Nanobody mutations against a cupin domain-containing protein from Cytophagales

Target sequence: MNMPLHIEERALYQNDLFKVVQLAGAERQRLRTRYATGEQFMIVKKGRLIIHLNGTDHELSRGKTLVVPAGQPYGLRAMTSFEVISVMGPSVVTTFADE

Starting nanobody (numbered sequentially, like the target): QVQLVESGGGLVQPGGSLRLSCAASGFTFSKYAMGWFRQDPGKEREFVAALSDKGDYAAYADSVKGRFTISRDNAKNTLYLQMNNPKPEDTAVYYCARFGPSQYGNDEERRTYWGQGTQVTVSS

Predicted starting complex, target first:
């Protein structure tokens, strides 16, 4: 059963100093591994997930935080439905890593 | 078709300087963030620096902060890396990379594209 399951990325806010993006998804969804061009501060709003960052798995749940440095490959595996808030510079973008 | 061609690599003494260039073609250069990575033989590729599409926001790996400067000339479709005060541990193949677009892009536009690399060797 191959369904096109996509974690949603939603812009919540942006000004000249920072922007805020929400990642939200369902159990077992995965975020394609990527790099960001700037640092990201992430906080788990709800649910449980694993962020694979630079070869290390970080299990996170509500209230936990993680800093993703620029240029470090990271991906995400949802353990439950989840919401993560990511704060970054306004011109930060992500680009998919080769798999 | 996206092409990234690095140049300017070579042998440099510790404490000297070297400037790398990356000529870009096959896409609208001014709409994409760009960056530099490097790789030692037998190791994984390591982030060095990234620069926004307009050149107004840069990020650096801690190991190169204060020594390397990333810049771009959008009129010449060229990305640069100024390497000041290089150390032996900066010896690597340096790769130019295209990141995703400054505005929301589709999956194909968000692929990372790589150049073929240019060797930098820092020796005494």
């Amino acid at each position: 059963m191959n369904m096109p399951l996509h974690i949603e990325e939603r812009a919540l806010y942006q000004n000249d100093l920072f922007k805020v993006v929400q990642l939200a998804g369902a159990e077992r969804q995965r975020l394609r591994t990527r790099y960001a061009t700037g640092e990201q501060f992430m906080i788990v709003k709800k649910g449980r997930l694993i962020i694979h960052l630079n070869g290390t798995d970080h299990e996170l749940s509500r209230g936990k935080t993680l800093v993703v440095p620029a240029g470090q490959p990271y991906g995400l595996r949802a353990m439950t439905s989840f919401e993560v808030i990511s704060v970054m510079g306004p011109s930060v973008v992500t680009t998919f890593a080769d798999e | 078709q996206v092409q990234l061609v690095e140049s300017g690599g070579g042998l440099v003494q510790p404490g000297g300087s070297l400037r790398l260039s990356c000529a870009a073609s096959g896409f609208t250069f001014s709409k994409y963030a760009m960056g530099w990575f490097r790789q030692d033989p037998g190791k994984e590729r390591e982030f060095v620096a990234a620069l926004s599409d307009k050149g107004d926001y840069a990020a650096y790996a801690d190991s190169v902060k204060g020594r390397f400067t990333i810049s771009r000339d959008n009129a010449k479709n060229t990305l640069y890396l100024q390497m000041n005060n290089p150390k032996p541990e900066d010896t690597a193949v340096y790769y130019c990379a295209r990141f995703g677009p400054s505005q929301y892009g589709n999956d194909e536009e968000r692929r990372t594209y790589w150049g073929q690399g240019t060797q930098v060797t820092v020796s005494s």

All structures and binding effects described here are predicted by computation, not measured.

1. P101Q changes a CDR3 proline that only grazes target V93. Against the starting design, which is the first baseline, the result is a large predicted loss. The variant has no reliable pose, and so light a contact does not explain why. A longer side chain may fit this part of the loop poorly.

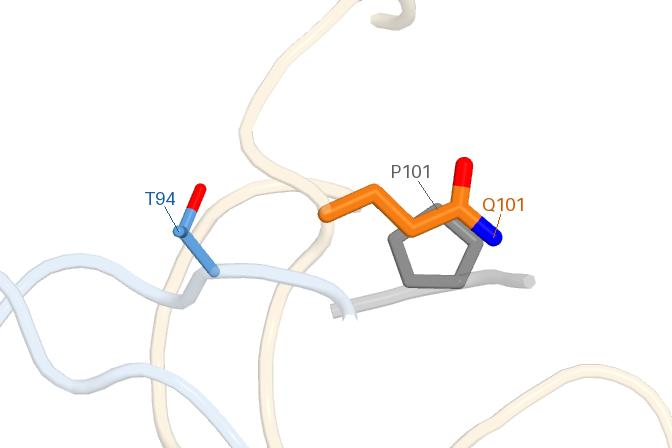
P101Q laid onto the baseline pose near target T94, with the old side chain gray, the new one orange and target residues blue. The close-ups each come from a single predicted structure, whose polar contacts are dashed; the text counts only contacts that most of the models share.

2. F99Y+D107P alters CDR3, where F99 rests on target T37 and T95 and D107 lies against target F96. A large predicted loss follows, with no dependable binding pose. The added hydroxyl could crowd the threonines, or proline could distort the loop, but the pair cannot be separated.

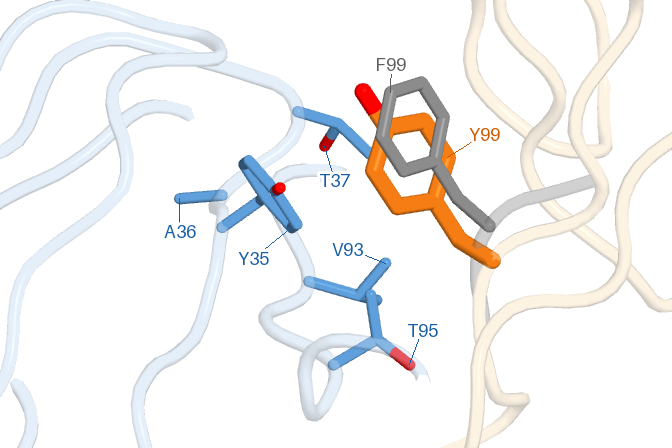
F99Y with target Y35, A36, T37, V93 and T95.

3. T112H replaces a CDR3 threonine that hydrogen bonds to target T95 and the backbone of target F96. This is a large predicted loss. Histidine leans on target Y35 and T95 without those bonds. Binder G100 and W114 also lose their hydrogen bonds to target T95 and D98, and binder Y57 leaves target V92. The ring is probably too bulky to lie close to the target strand.

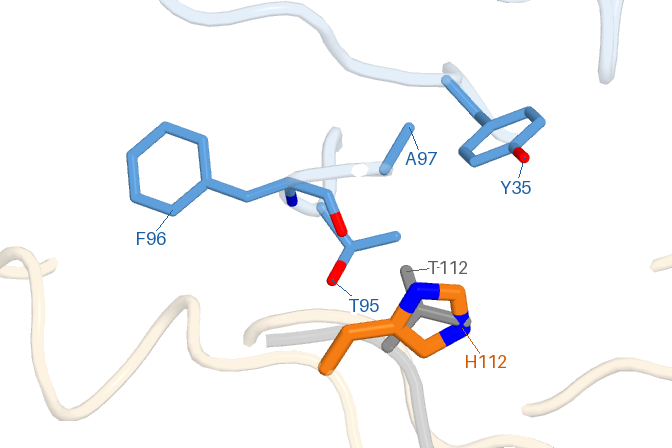
T112H with target Y35, T95, F96 and A97.

4. Y57N swaps a CDR2 tyrosine that sits against target G38 and V92. Predicted binding is essentially unchanged, so the baseline keeps Y57. Asparagine touches and hydrogen bonds to target S91 instead, while binder W114 loses its bond to target D98. A polar contact seems able to stand in for the ring here.

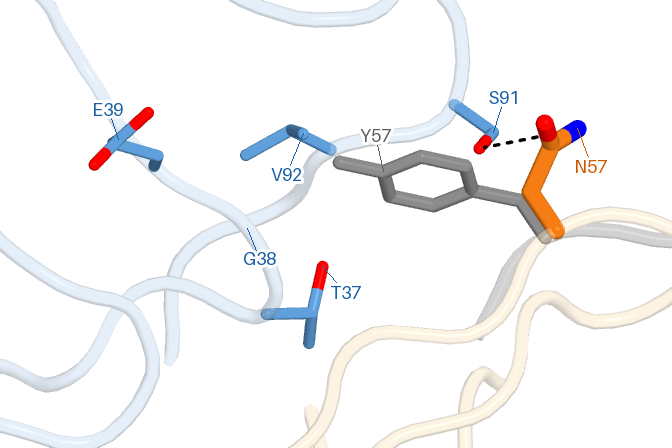
Y57N with target T37, G38, E39, S91 and V92.

5. S52T+G100V changes a CDR2 serine that brushes target S91 and a CDR3 glycine whose backbone hydrogen bonds to target T95. The pair brings a large predicted loss and cannot be placed with confidence. Valine is a plausible culprit, since it adds bulk where the backbone approaches the target closely, but it is not tested alone.

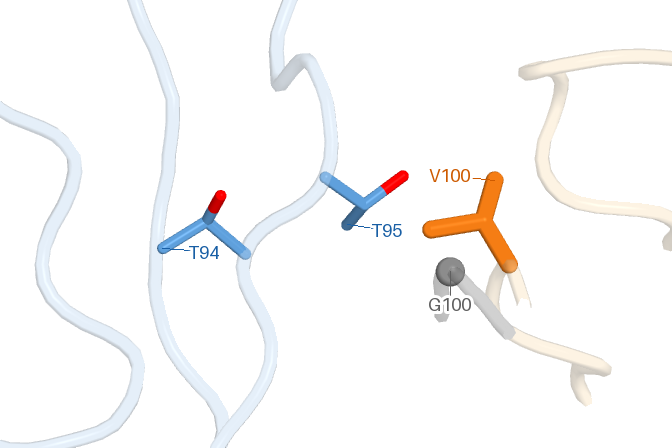
G100V with target T94 and T95.

6. T112Q returns to the threonine bonded to target T95 and F96. The predicted loss is again large. Glutamine reaches out to hydrogen bond with target Y35 and touch A97, giving up the original bonds, and the link from binder W114 to target D98 goes too. Together with histidine, this suggests that position 112 needs a compact side chain.

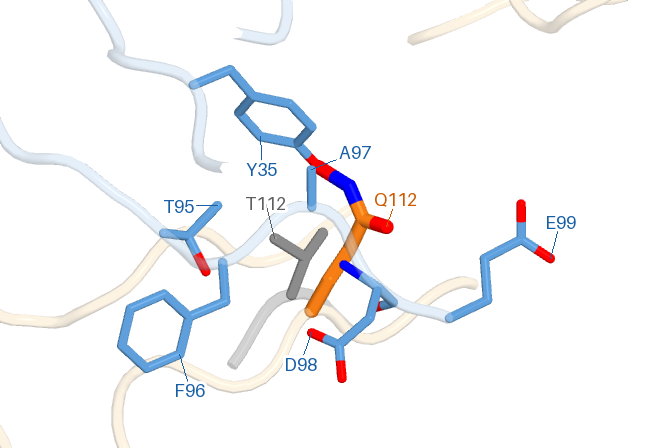
T112Q with target Y35, T95, F96, A97, D98 and E99.

7. Q103Y mutates a CDR3 glutamine with no consistent target contact. It gives a predicted gain and becomes the baseline. Tyrosine settles against target V21, Q40, M88, V92, V93 and T94, hydrogen bonding to Q40 and, through its backbone, to T94. A ring with a polar tip likely suits this mostly hydrophobic patch with a glutamine in it. The bond from binder W114 to target D98 disappears here as well, so it looks dispensable.

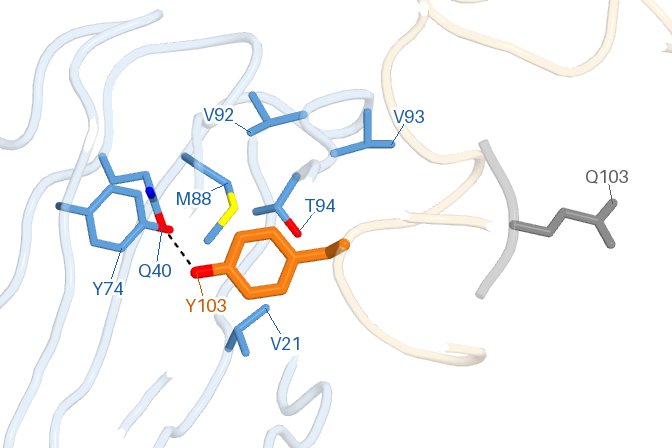
Q103Y, with the old binder laid onto the new pose, among target V21, Q40, Y74, M88, V92, V93 and T94.

8. F99L+P101G replaces the phenylalanine on target T37 and T95 and the proline skimming target V93. The outcome is a predicted gain, and both mutations join the baseline. The new residues keep the same contacts, but binder Y104 now meets target R10 and V21 and hydrogen bonds to the backbone of target A11. Binder G100 loses its bond to target T95. A smaller side chain and a freer backbone may let CDR3 settle differently, though neither mutation can take the credit alone.

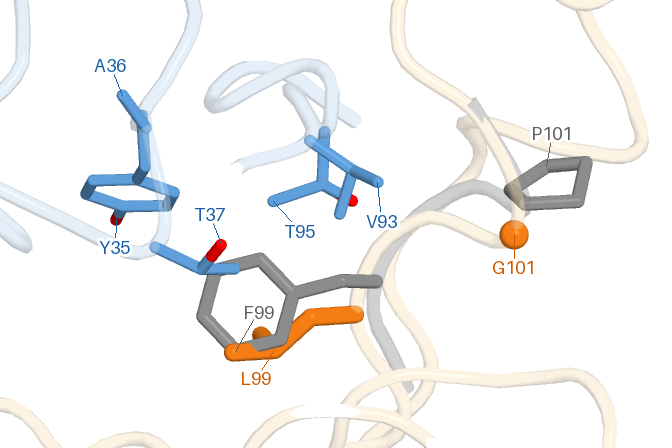
F99L+P101G with target Y35, A36, T37, V93 and T95.

9. R110Y+T112P changes well-connected CDR3 residues. R110 forms a salt bridge with target E9, sits near the like-charged R34, and packs and hydrogen bonds along the target's T94 to F96 stretch, while T112 bonds to target T95 and F96. The variant shows a large predicted loss and no trustworthy pose. Tyrosine cannot supply the charge and proline lacks a backbone NH, so either could undermine the pairing with this strand.

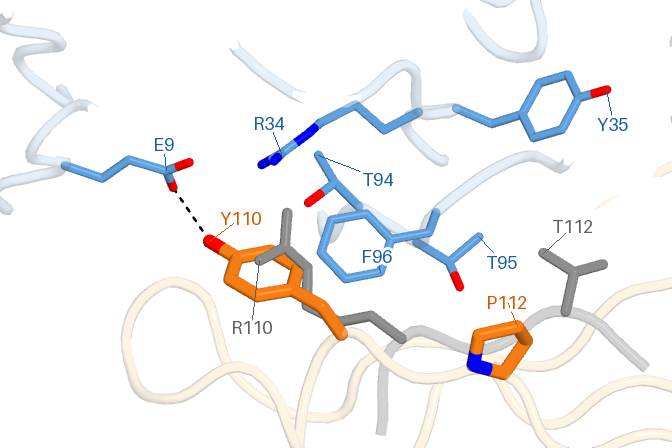
R110Y+T112P with target E9, R34, Y35, T94, T95 and F96.

10. A50Y+S102W enlarges a CDR2 alanine resting on target T37 and a CDR3 serine in light contact with target V93 and T94. The prediction is a large loss, with the binder's position uncertain. One or both sites probably lack room for an aromatic ring.

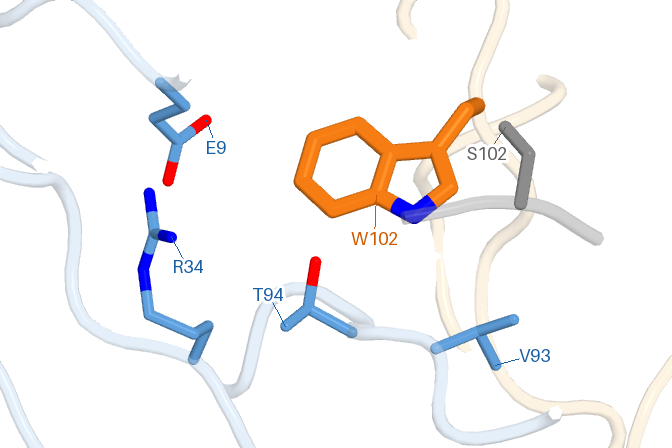
S102W laid onto the baseline pose, with target E9, R34, V93 and T94.

11. S52Q+Y57F stays within CDR2, where S52 skims target S91 and Y57 lies on target G38. This comes out as a predicted loss. Q52 hydrogen bonds to target T37 and contacts S91, but F57 only brushes target T37, G38 and S91, and binder Y103 loses its bond to target Q40. The longer glutamine may shift the binder slightly, although its effect cannot be told apart from that of the missing hydroxyl.

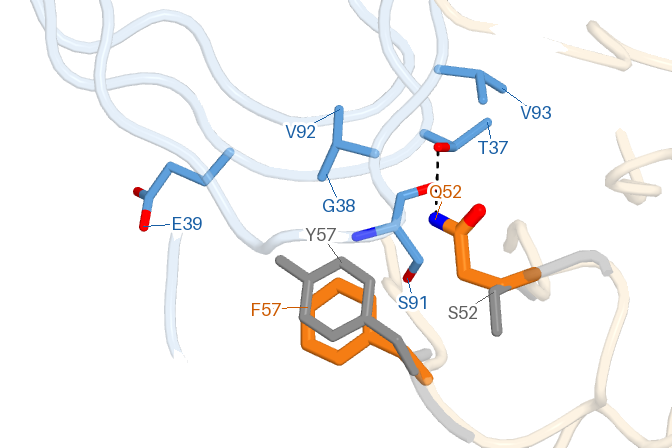
S52Q+Y57F with target T37, G38, E39, S91, V92 and V93.

12. D107L removes an aspartate that, in the current baseline, forms a salt bridge with target R32 and touches target F96. On its own it causes a large predicted loss, leaving no reliable pose. Leucine is similar in size but uncharged, so the charge pairing is likely what matters, perhaps along with aspartate's role in shaping the loop.

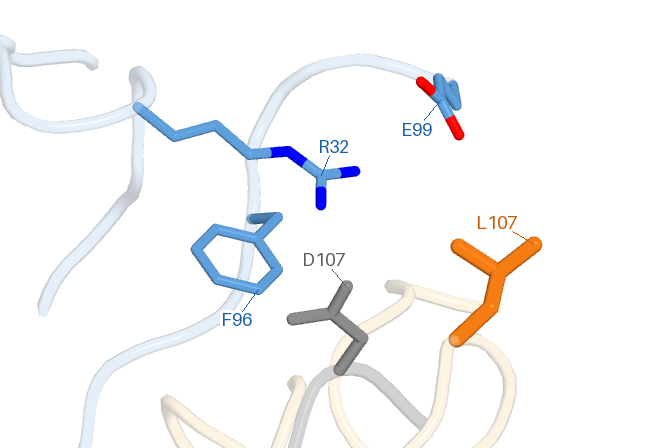
D107L laid onto the baseline pose, with target R32, F96 and E99.

13. G100Q+T112H alters the glycine now lying lightly along target V93, T94 and T95, plus the threonine bonded to target T95 and F96. Here the predicted loss is large and no convincing pose emerges. T112H was already costly by itself in variant 3, so this says little about glutamine at 100.

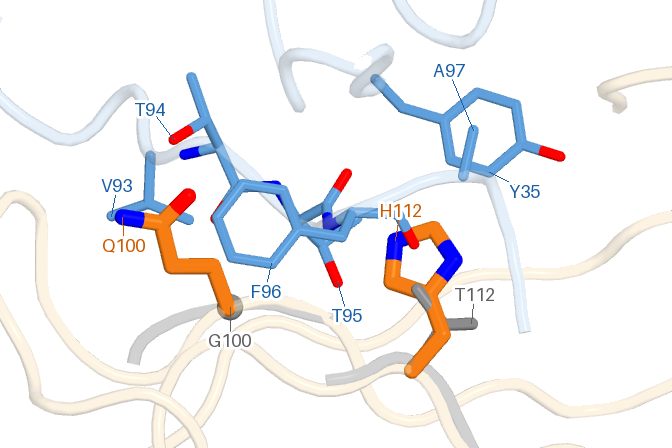
G100Q+T112H laid onto the baseline pose, with target Y35, V93, T94, T95, F96 and A97.

14. Y103L replaces the tyrosine that contacts target V21, M88, V93 and T94 and hydrogen bonds to Q40 and T94. A predicted loss results. Leucine holds on to target V93 and T94 but misses V21 and M88 and makes none of those hydrogen bonds, and binder Y104 also slips off V21. Hydrophobicity alone appears insufficient without tyrosine's reach and hydroxyl.

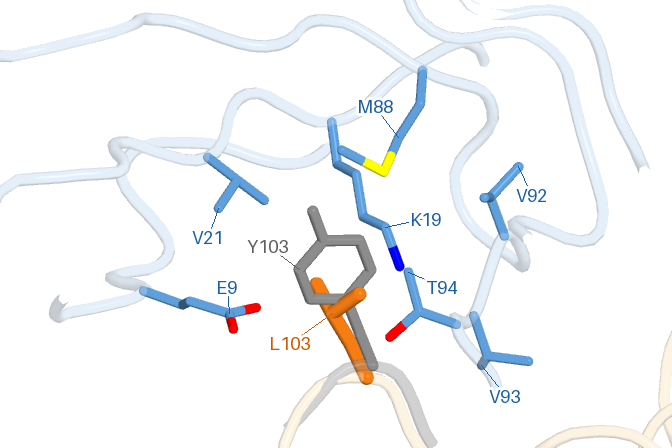
Y103L with target E9, K19, V21, M88, V92, V93 and T94.

15. A50R+D107S changes the alanine against target T37 and the aspartate paired with target R32. The combination is a large predicted loss, without a credible pose. Arginine may be too long for the space by T37, and serine gives up the negative charge, as leucine did. Either could be enough.

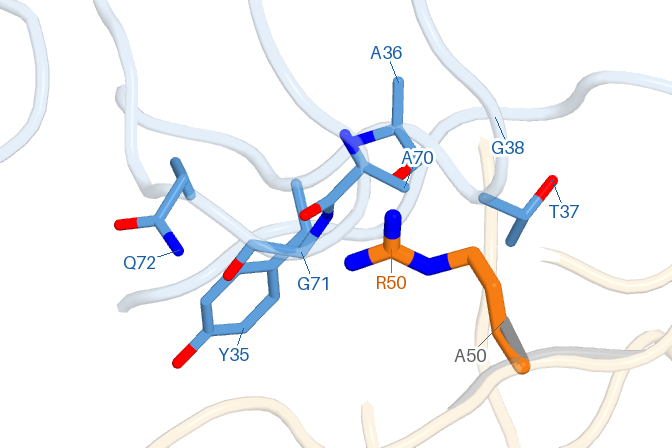
A50R laid onto the baseline pose, with target Y35, A36, T37, G38, A70, G71 and Q72.

16. Y104V+T112V puts valine at both CDR3 sites. Y104 covers target E9, R10, A11 and V21 and bonds to the A11 backbone, while T112 bonds to target T95 and F96. The pair yields a predicted gain and is carried into the baseline. V104 touches only target E9 and V112 packs against target T95, with the old hydrogen bonds gone. Elsewhere, binder L99 reaches target Y35, G100 regains its backbone bond to target T95, and S102 pairs backbones with target T94, though R110 loses its backbone bond to T95. The loop may sit better along the strand, but neither mutation is isolated. Valine has threonine's branched shape, which suggests that shape matters more than the hydroxyl at 112.

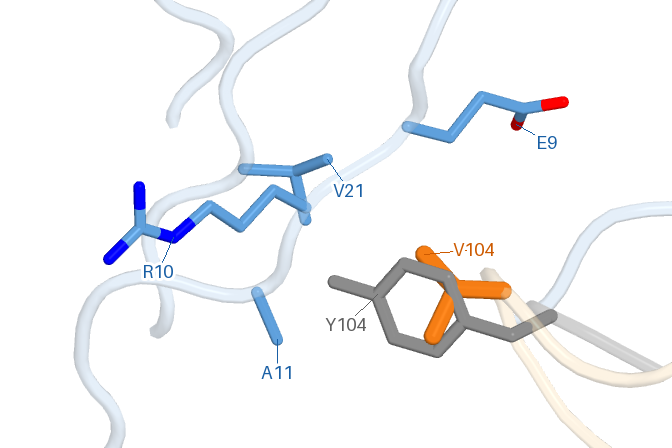
Y104V with target E9, R10, A11 and V21.

17. S52Y+R111K changes the CDR2 serine that brushes target S91 and a CDR3 arginine that just reaches target T95. The net effect is a predicted loss. Y52 lies on target S91 and V93, K111 remains marginal, and binder Y57 gains contact with target P90 and a hydrogen bond to the backbone of target D16. These added contacts do not account for the result.

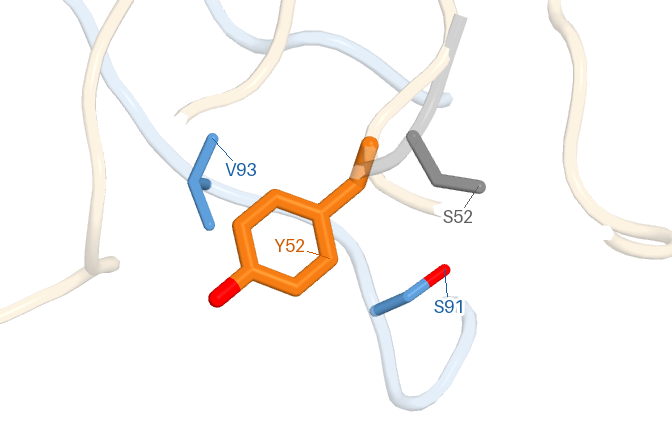
S52Y with target S91 and V93.

18. L99Y+G101P replaces the leucine on target Y35, T37 and T95 and restores proline in place of the glycine near target V93. That amounts to a large predicted loss. Both positions keep their contacts, but binder S102 loses its backbone pairing with target T94, and Y103 loses target V21 and its bond to Q40. A bulkier, stiffer start to CDR3 probably displaces the residues that follow, roughly the reverse of variant 8.

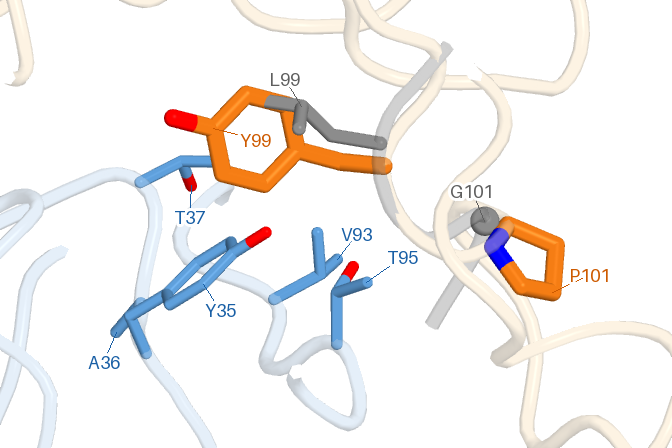
L99Y+G101P with target Y35, A36, T37, V93 and T95.

19. L99Q+Y103I swaps that same leucine and the tyrosine anchored on the target patch around V21, Q40 and M88. It produces a large predicted loss, and the pose is unresolved. Isoleucine presumably shares leucine's shortcomings at 103, and a polar amide may suit 99 poorly, but their shares are unknown.

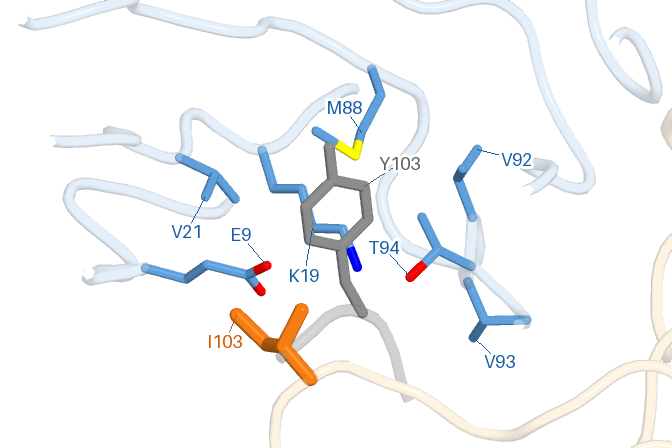
Y103I with target E9, K19, V21, M88, V92, V93 and T94.

The best design overall is variant 16, carrying F99L+P101G+Q103Y+Y104V+T112V. It has a confidently modelled interface and a large predicted gain over the start.

Final sequence: QVQLVESGGGLVQPGGSLRLSCAASGFTFSKYAMGWFRQDPGKEREFVAALSDKGDYAAYADSVKGRFTISRDNAKNTLYLQMNNPKPEDTAVYYCARLGGSYVGNDEERRVYWGQGTQVTVSS

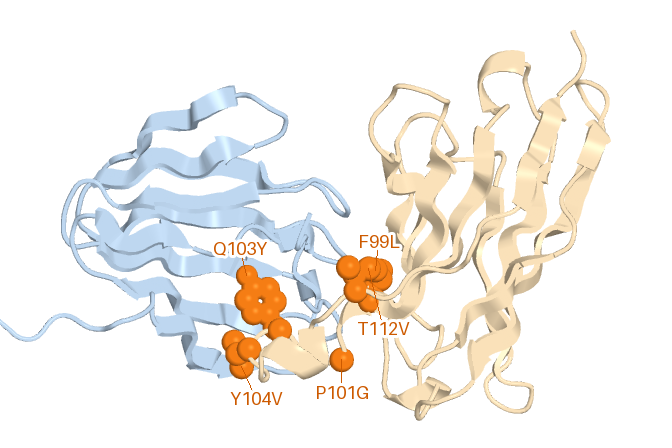
The final complex, with the target pale blue, the binder pale orange and side chains that differ from the start as orange spheres.

For this target, the predictions favor a CDR3 that lies close along the target's T94 to F96 strand, with backbone hydrogen bonds from binder G100, S102, Y103 and R110. The clearest side-chain preferences are tyrosine at 103, covering target V21 and M88 while bonding to Q40, and aspartate at 107, opposite target R32. Binder R110 pairs with target E9 and looks worth keeping, though it was never changed alone. Position 112 favors a small branched residue against target T95. Leucine at 99, glycine at 101 and valine at 104 are favored too, each on evidence from a paired mutation.

Outside CDR3, the modelled interface rests on framework F37 against target Y35, framework F47 against target A70 and G71, and CDR2 A50 against target T37. Position 57 accepts tyrosine or asparagine. The predictions argue against long or bulky residues at 112, glutamine at 101, aliphatic replacements at 103 and loss of the charge at 107. Tyrosine at 99 and larger residues at 50, 52, 100 and 102 also appear only in predicted losses, but always alongside another mutation, so those cautions are less certain.